# A nanobody against a Vibrio helicase

The surface this nanobody covers belongs to a superfamily II DNA and RNA helicase from Vibrio. It includes a strand with backbone available for hydrogen bonding, a hydrophobic patch around a tryptophan, and several basic side chains nearby.

Target sequence: MFHLHTTNRLAVTHHHWAHQSESIKRLAGLSDQKQWILFTAECPRPSLDIFSSYNVNCGNMIHLKPSKTLCERAIVEKAIKSRNASAIVASNKISTFDQKVLSDLAAEYGCQVIFIEKGHMHYH

Starting nanobody: QVQLQESGGGLVQPGGSLRLSCAASGFTFSDHYMSWVRQAPGEGREWVSGINPRGDETDYADSVKGRFTIARDNVKNTLYLLMDSLKSDDTAVYYCAKGPGGLDGLFFDPLGSWGQGTQVTVSS

Modelled complex:
Amino acid sequence: MFHLHTTNRLAVTHHHWAHQSESIKRLAGLSDQKQWILFTAECPRPSLDIFSSYNVNCGNMIHLKPSKTLCERAIVEKAIKSRNASAIVASNKISTFDQKVLSDLAAEYGCQVIFIEKGHMHYH
Amino acid sequence: QVQLQESGGGLVQPGGSLRLSCAASGFTFSDHYMSWVRQAPGEGREWVSGINPRGDETDYADSVKGRFTIARDNVKNTLYLLMDSLKSDDTAVYYCAKGPGGLDGLFFDPLGSWGQGTQVTVSS
Repeated sequence: MFHLHTTNRLAVTHHHWAHQSESIKRLAGLSDQKQWILFTAECPRPSLDIFSSYNVNCGNMIHLKPSKTLCERAIVEKAIKSRNASAIVASNKISTFDQKVLSDLAAEYGCQVIFIEKGHMHYH
Repeated sequence: QVQLQESGGGLVQPGGSLRLSCAASGFTFSDHYMSWVRQAPGEGREWVSGINPRGDETDYADSVKGRFTIARDNVKNTLYLLMDSLKSDDTAVYYCAKGPGGLDGLFFDPLGSWGQGTQVTVSS
């Protein structure tokens, strides 16, 4: 039974990840691999309570620090080409065109790329 | 198998200094960003510092900036943290962590543990 304790900060965090349940479930299978799960700096910080509730192994999860020189799209491309990640989670502020290019590249390199809302609040 | 062994912790008075070491094996040390993180009793993990593969770019948490120095020796496969001007708030178990290879210009905040850690205790 999942219980949600709401404060303004917790409600914002849970709301952003609440719309991502299918994406989080996909990570559970990928988290059993030896490779990394990388979250770009533009993503909300992963909530370990939420991800663990979906049986994600959080041991290989990394939240990247902001880059001084590279945009998010370039970071995702570099992470795909590194072959060190099973999954890369990035914000949906990357253009739809670039999302398609990156998804095709990820398929070529054998990893998954997931694009999510960049921390904007959205109440239902 | 990746192995990270932290050492150099101990009991020290406020204003004192310690040098932590992290001996690395089981991977190509010089290809990876490395981080120090710490965990005080009853608290979550705090990222302390990071260093790029070459050792010429570093970053620090505001709480330690100007007091701590991260360094690496790629010949000896060893990561260091030189801690000066220690305060009681620095009391924690310190862990080193290996980052993904191939991600130039990216410091990282790991969510998992990579070593057993070394205890630093600063008592007045």

Numbering runs sequentially along each chain, without an antibody scheme. All structures and binding outcomes here are computational estimates, and none has been measured.

At the start, the binder's third hypervariable loop, CDR3, makes most of the contacts. Its F107, D109 and L111 pair backbone to backbone with target K65, H63 and M61, respectively. Each mutant is built from, and compared with, the best design so far, called the incumbent.

## G99L and F107V

True or false: G99L with F107V boosts predicted affinity. True, it goes up, and this mutant becomes the incumbent.

Binder G99 only grazes target W36, whereas leucine rests against it, plausibly burying more hydrophobic surface. V107 keeps the backbone bond and packing with target K65. Elsewhere, binder D31 and G101 gain hydrogen bonds to target K34 and W36, while binder W47 leaves target K65. Neither mutation can be credited alone.

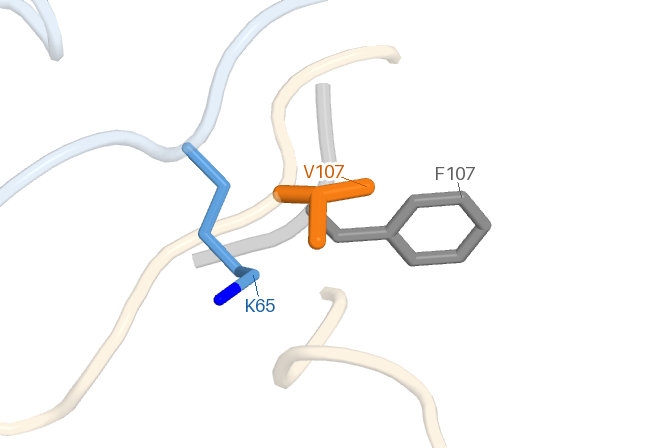
F107V beside target K65, with the old side chain gray, the new one orange and the target blue. In every panel, a dashed line is a polar contact in that particular model; the text follows the consensus of the predictions, so the two can differ.

## G101M, L103M, F108Y and D109E

What affinity change is expected from G101M, L103M, F108Y and D109E together? A large decrease.

In the incumbent, L103 and F108 cover target W36, I62 and L64, and D109 forms a salt bridge with target K65. The mutant cannot be placed reliably, so its contacts offer no explanation.

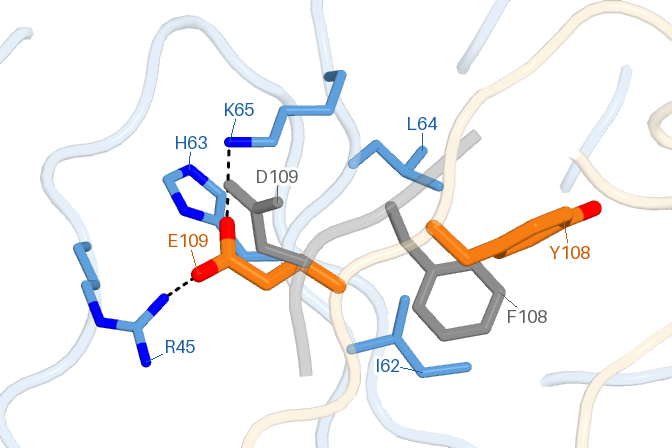
D109E and F108Y with target R45, I62, H63, L64 and K65.

## G101P and V107G

What do G101P and V107G do to binding? They are predicted to weaken it.

Binder position 101 trades a hydrogen bond to target W36 for bonding and packing with target N84. G107 keeps its backbone bond to target K65 but has no side chain to lay against it. This mutant alone cannot separate the two effects.

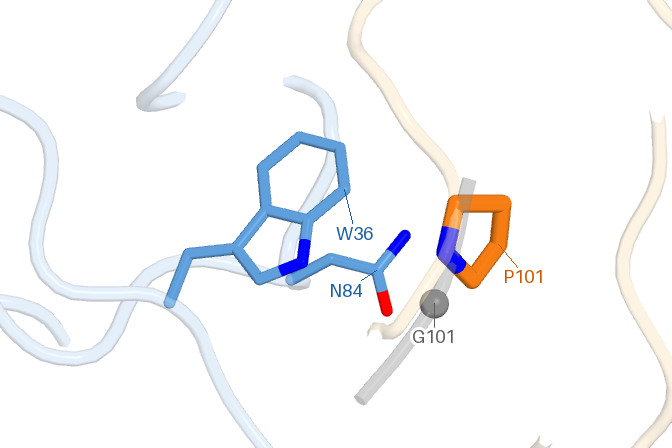
G101P with target W36 and N84.

## G101L

Would the binder hold the target more firmly with G101L? No, less firmly, according to the prediction.

Glycine's backbone bond to target W36 disappears, and leucine merely brushes target S82. Binder D31 also loses its bond to target K34. The added bulk seems to find no pocket that repays these losses.

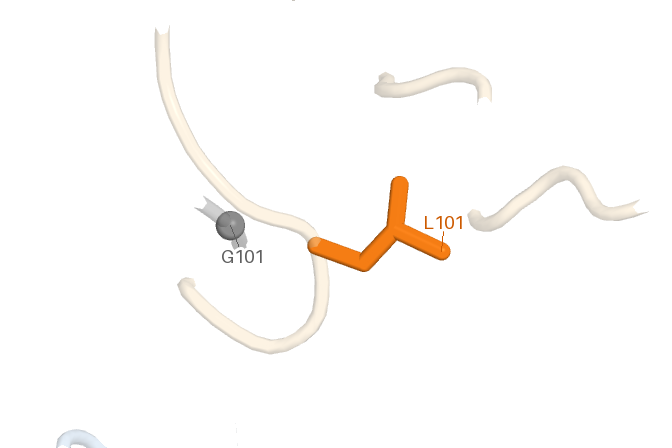
G101L, with the old binder laid onto the new pose.

## G101M, G102W, G105E and P110Q

True or false: combining G101M, G102W, G105E and P110Q raises predicted affinity. False; it falls sharply.

The incumbent's G101, G102 and P110 make backbone hydrogen bonds to target W36, N84 and R45, while G105 has no stable partner. No dependable pose emerges for the mutant. Replacing several glycines and a proline may disturb the loop's shape.

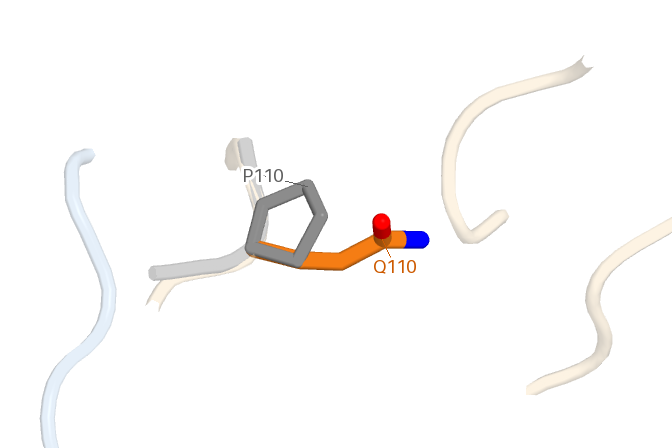
A close-up of P110Q.

## D109F

What is the expected affinity change for D109F? A decrease.

Phenylalanine retains the backbone bond to target H63 and still lies against target K65, but cannot form aspartate's salt bridge with that lysine. Binder L111 also loses contact with target R45. A negative charge appears useful here.

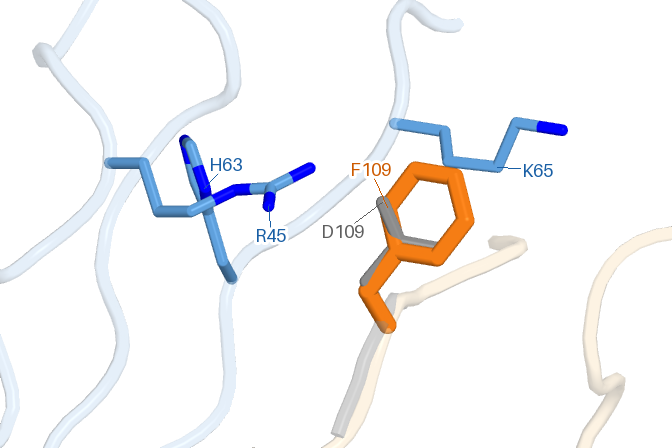
D109F with target R45, H63 and K65.

## G101P

What does G101P alone do to binding? It strengthens predicted binding and is carried into the new incumbent.

Proline keeps the backbone bond to target W36 and adds bonding and packing with target N84, which binder P100 now contacts too. Its ring may hold the loop in a suitable shape. The earlier loss with G101P and V107G therefore points to the glycine at binder position 107.

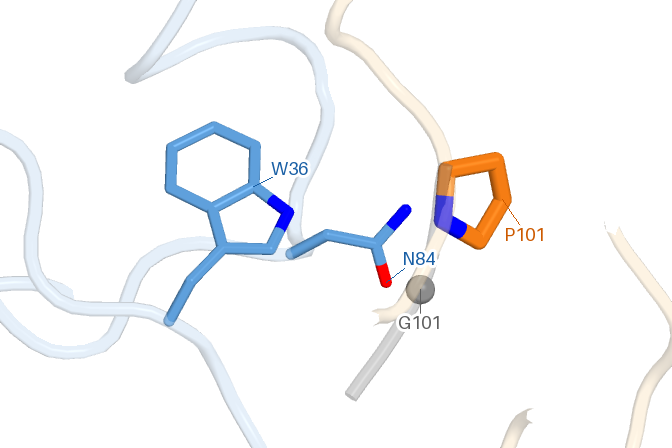
G101P beside target W36 and N84.

## G102Q, L103M, F108G and L111M

Would G102Q, L103M, F108G and L111M give a firmer hold? No, the modelled hold is far weaker.

Binder M103 loses leucine's contacts with target W36 and I62, and G108 only skims target I62 and L64, where the phenyl ring sat. Q102 makes little contact, while M111 preserves the backbone bond to target M61. Uncovering the hydrophobic patch is a likely cost, though no single mutation is isolated.

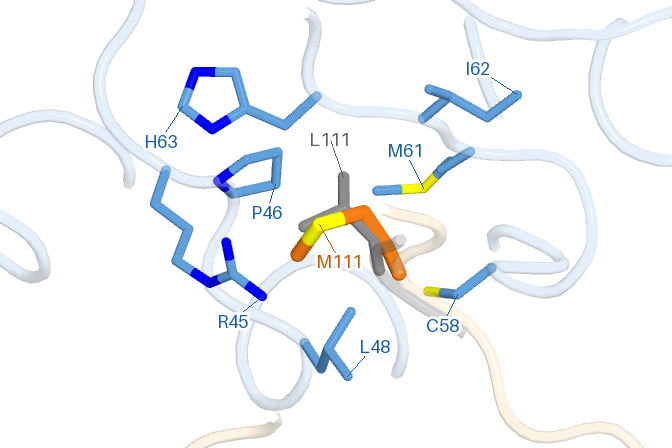
L111M with target R45, P46, L48, C58, M61, I62 and H63.

## F108Y

True or false: F108Y improves computed affinity. False; it drops steeply.

Tyrosine still sits against target I62 and L64, but binder L103 loses contact with target I62, and binder L111 loses its backbone bond to target M61. The only addition is a hydroxyl, which may be poorly accommodated in this nonpolar site and shift the neighboring loop.

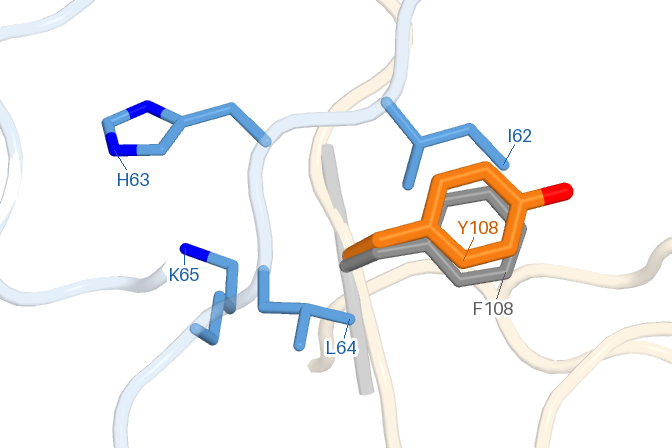
F108Y with target I62, H63, L64 and K65.

## F108Y and D109E

How is affinity expected to change with F108Y and D109E? It decreases greatly.

Binder E109 preserves the backbone bond to target H63 and the salt bridge to target K65. Y108 keeps its ring contacts, yet binder L103 again leaves target I62, and hydrogen bonds to target K34 and N84 are lost. Given its effect alone, tyrosine is the likelier cause.

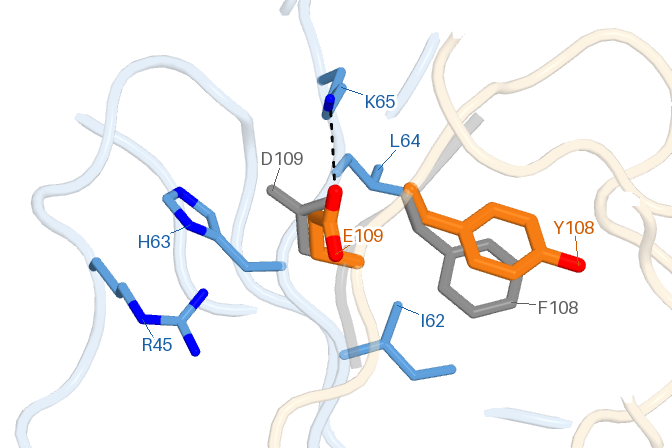
D109E and F108Y beside target R45 and I62 through K65.

## L103I, D109I, L111N and G112A

What do L103I, D109I, L111N and G112A do to binding? They are predicted to weaken it severely.

The incumbent's L111 nestles among target F39, R45, P46 and M61 through H63, a site that polar asparagine probably suits poorly. D109I also removes the charge facing target K65. The mutant's pose is too uncertain to confirm either explanation.

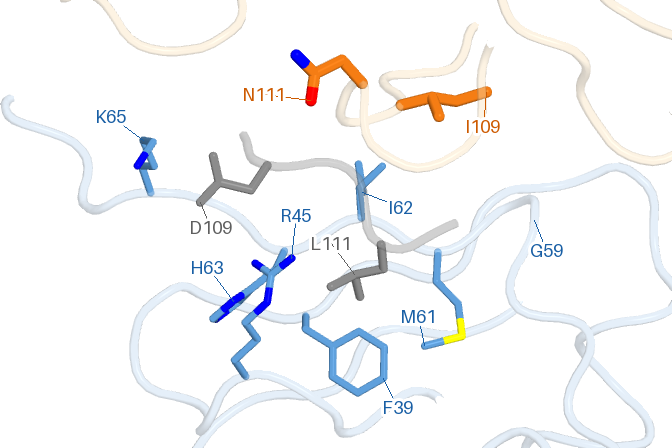
L111N and D109I laid onto the earlier design's pose, with target residues including F39, R45, M61 and K65.

## G102D and L106K

With G102D and L106K, would the binder grip more tightly? No, its predicted grip is much looser.

In the incumbent, L106 leans on target L64 and K78, and G102 lies at the fringe of target W36 and N84. The new lysine could repel target K78, and aspartate could crowd the loop, but there is no trustworthy pose to check.

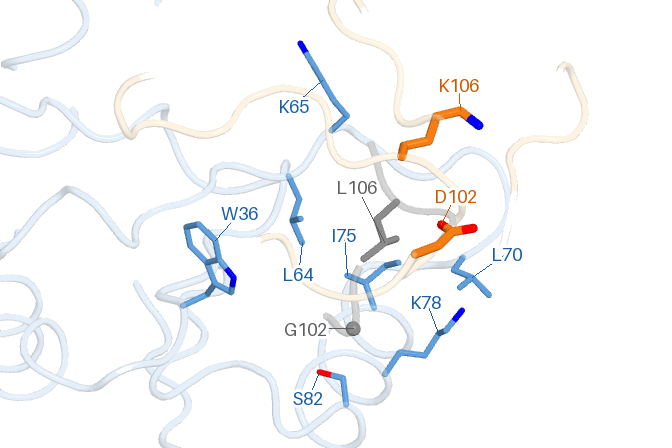
L106K and G102D with target residues including W36, L64, K78 and S82.

## L103F and V107G

True or false: L103F with V107G increases predicted affinity. False; it goes far down.

Binder F103 keeps contact with target I62 but exchanges target W36 for L38 and N84. G107 again gives up packing against target K65, and binder L106 leaves target L64. V107G is already suspect, so the phenylalanine's share is unclear.

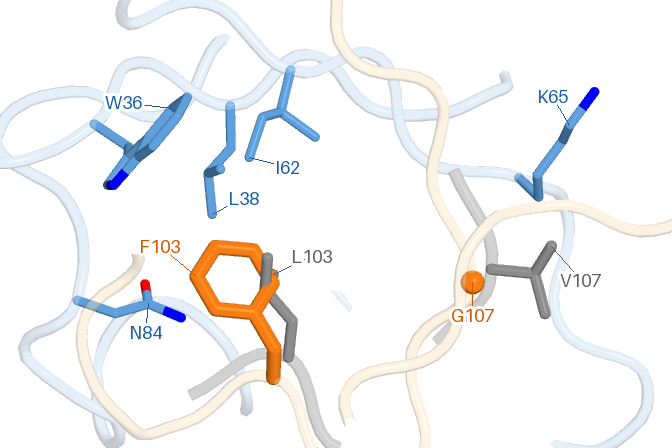
L103F and V107G with target W36, L38, I62, K65 and N84.

## P110V

What affinity change is expected for P110V? A decrease.

Binder P110 makes a backbone hydrogen bond to target R45, whereas valine has only glancing contact with target R45 and M61. Proline's restricted backbone may orient its carbonyl toward the arginine.

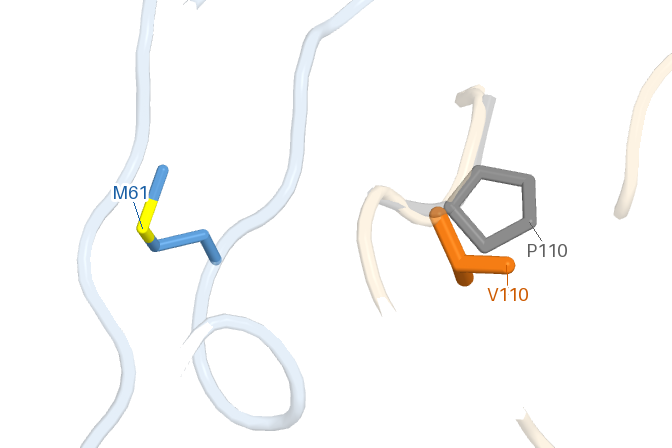
P110V with target M61.

## D31E and V107D

What do D31E and V107D do to binding? They weaken it greatly in the prediction.

In CDR1, E31 touches target K34 but loses aspartate's backbone bond to it. D107 retains valine's contacts with target K65 without gaining a salt bridge, and binder L103 slips off target I62. Placing an acid near a lysine evidently does not guarantee a useful pairing, though either mutation could be responsible.

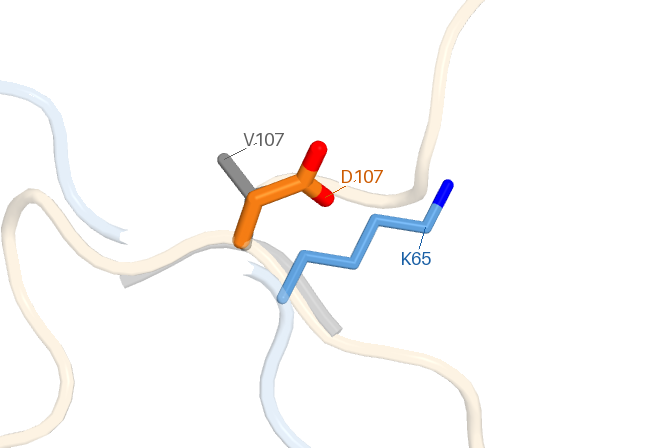
V107D with target K65.

## P101S

Would P101S make the binder hold on more firmly? No, it is predicted to hold less firmly.

Serine keeps the backbone bond to target N84 but loses proline's packing there and its bond to target W36. Binder L103 also parts from target I62. This fits the idea that proline helps organize the loop.

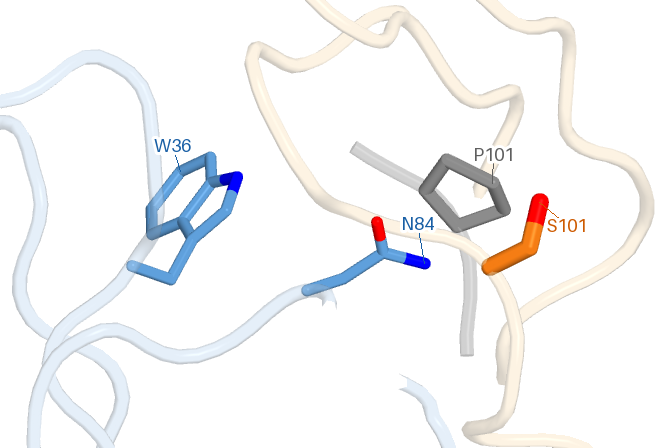
P101S with target W36 and N84.

## H32L

True or false: H32L boosts computed affinity. False; it stays about level, and the incumbent is kept.

Histidine and leucine at this CDR1 position both rest against target K34, and no other contact changes. The site seems to accept either side chain.

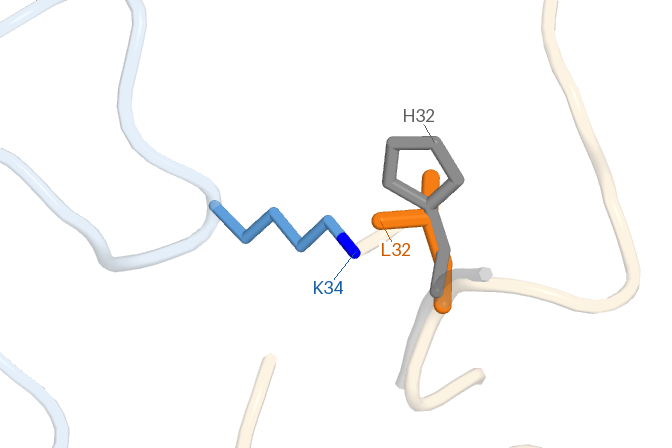
H32L with target K34.

## H32N, P53A, V107F and D109E

What is the expected affinity change for H32N, P53A, V107F and D109E? An increase, so all four are carried forward.

Binder F107, the starting residue restored, and E109 maintain the existing contacts with target K65 and H63, salt bridge included. N32 has less contact with target K34, and position 53 in CDR2 has no steady partner before or after. Binder G112 gains a backbone bond with target C58. That extended pairing may explain the gain, but it cannot be assigned to one mutation.

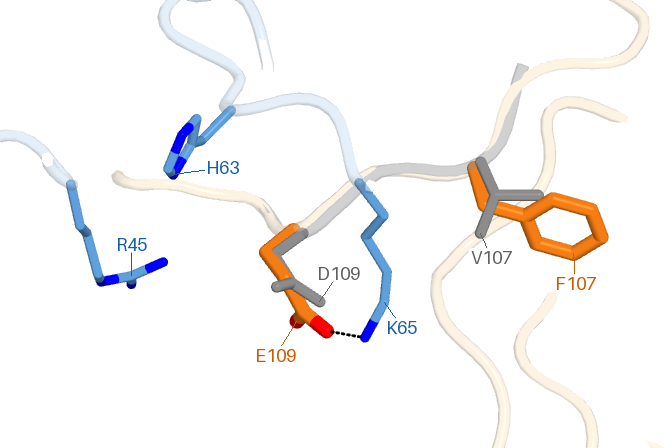
D109E and V107F with target R45, H63 and K65.

## The resulting design

This last mutant is the best overall, with far stronger predicted binding than the starting nanobody and a confidently modelled interface. Its net mutations are H32N, P53A, G99L, G101P and D109E.

Final sequence: QVQLQESGGGLVQPGGSLRLSCAASGFTFSDNYMSWVRQAPGEGREWVSGINARGDETDYADSVKGRFTIARDNVKNTLYLLMDSLKSDDTAVYYCAKLPPGLDGLFFEPLGSWGQGTQVTVSS

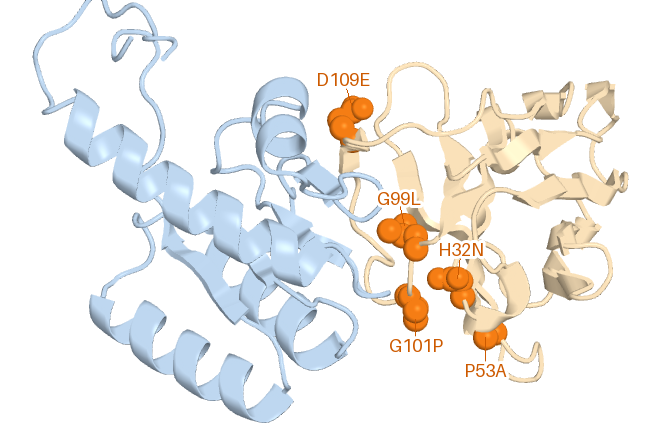
The whole final complex, with the target pale blue, the binder pale orange and side chains that differ from the start as orange spheres.

## What this target wants from a binder

The predictions favor a CDR3 whose backbone at positions 107, 109, 111 and 112 pairs with target K65, H63, M61 and C58. Hydrophobic side chains surround that pairing. Binder L99 and L103 cover target W36, binder L106 and F108 meet target L64, binder L103 and F108 share target I62, and binder L111 fills the site around target F39, P46 and M61. The evidence for phenylalanine at 108 comes from a single mutation, while the leucines are tested only in combinations.

Beside target K65, the favored binder has valine or phenylalanine at 107 and an acid, aspartate or glutamate, at 109. Prolines are favored at binder positions 101 and 110, probably because they shape the backbone toward target N84 and R45. Binder position 32 appears more tolerant.

The predictions argue against tyrosine at binder position 108, glycine at 107, loss of the charge at 109, and replacement of either of those prolines. They also disfavor the combinations that put polar or charged residues in place of binder L106 or L111.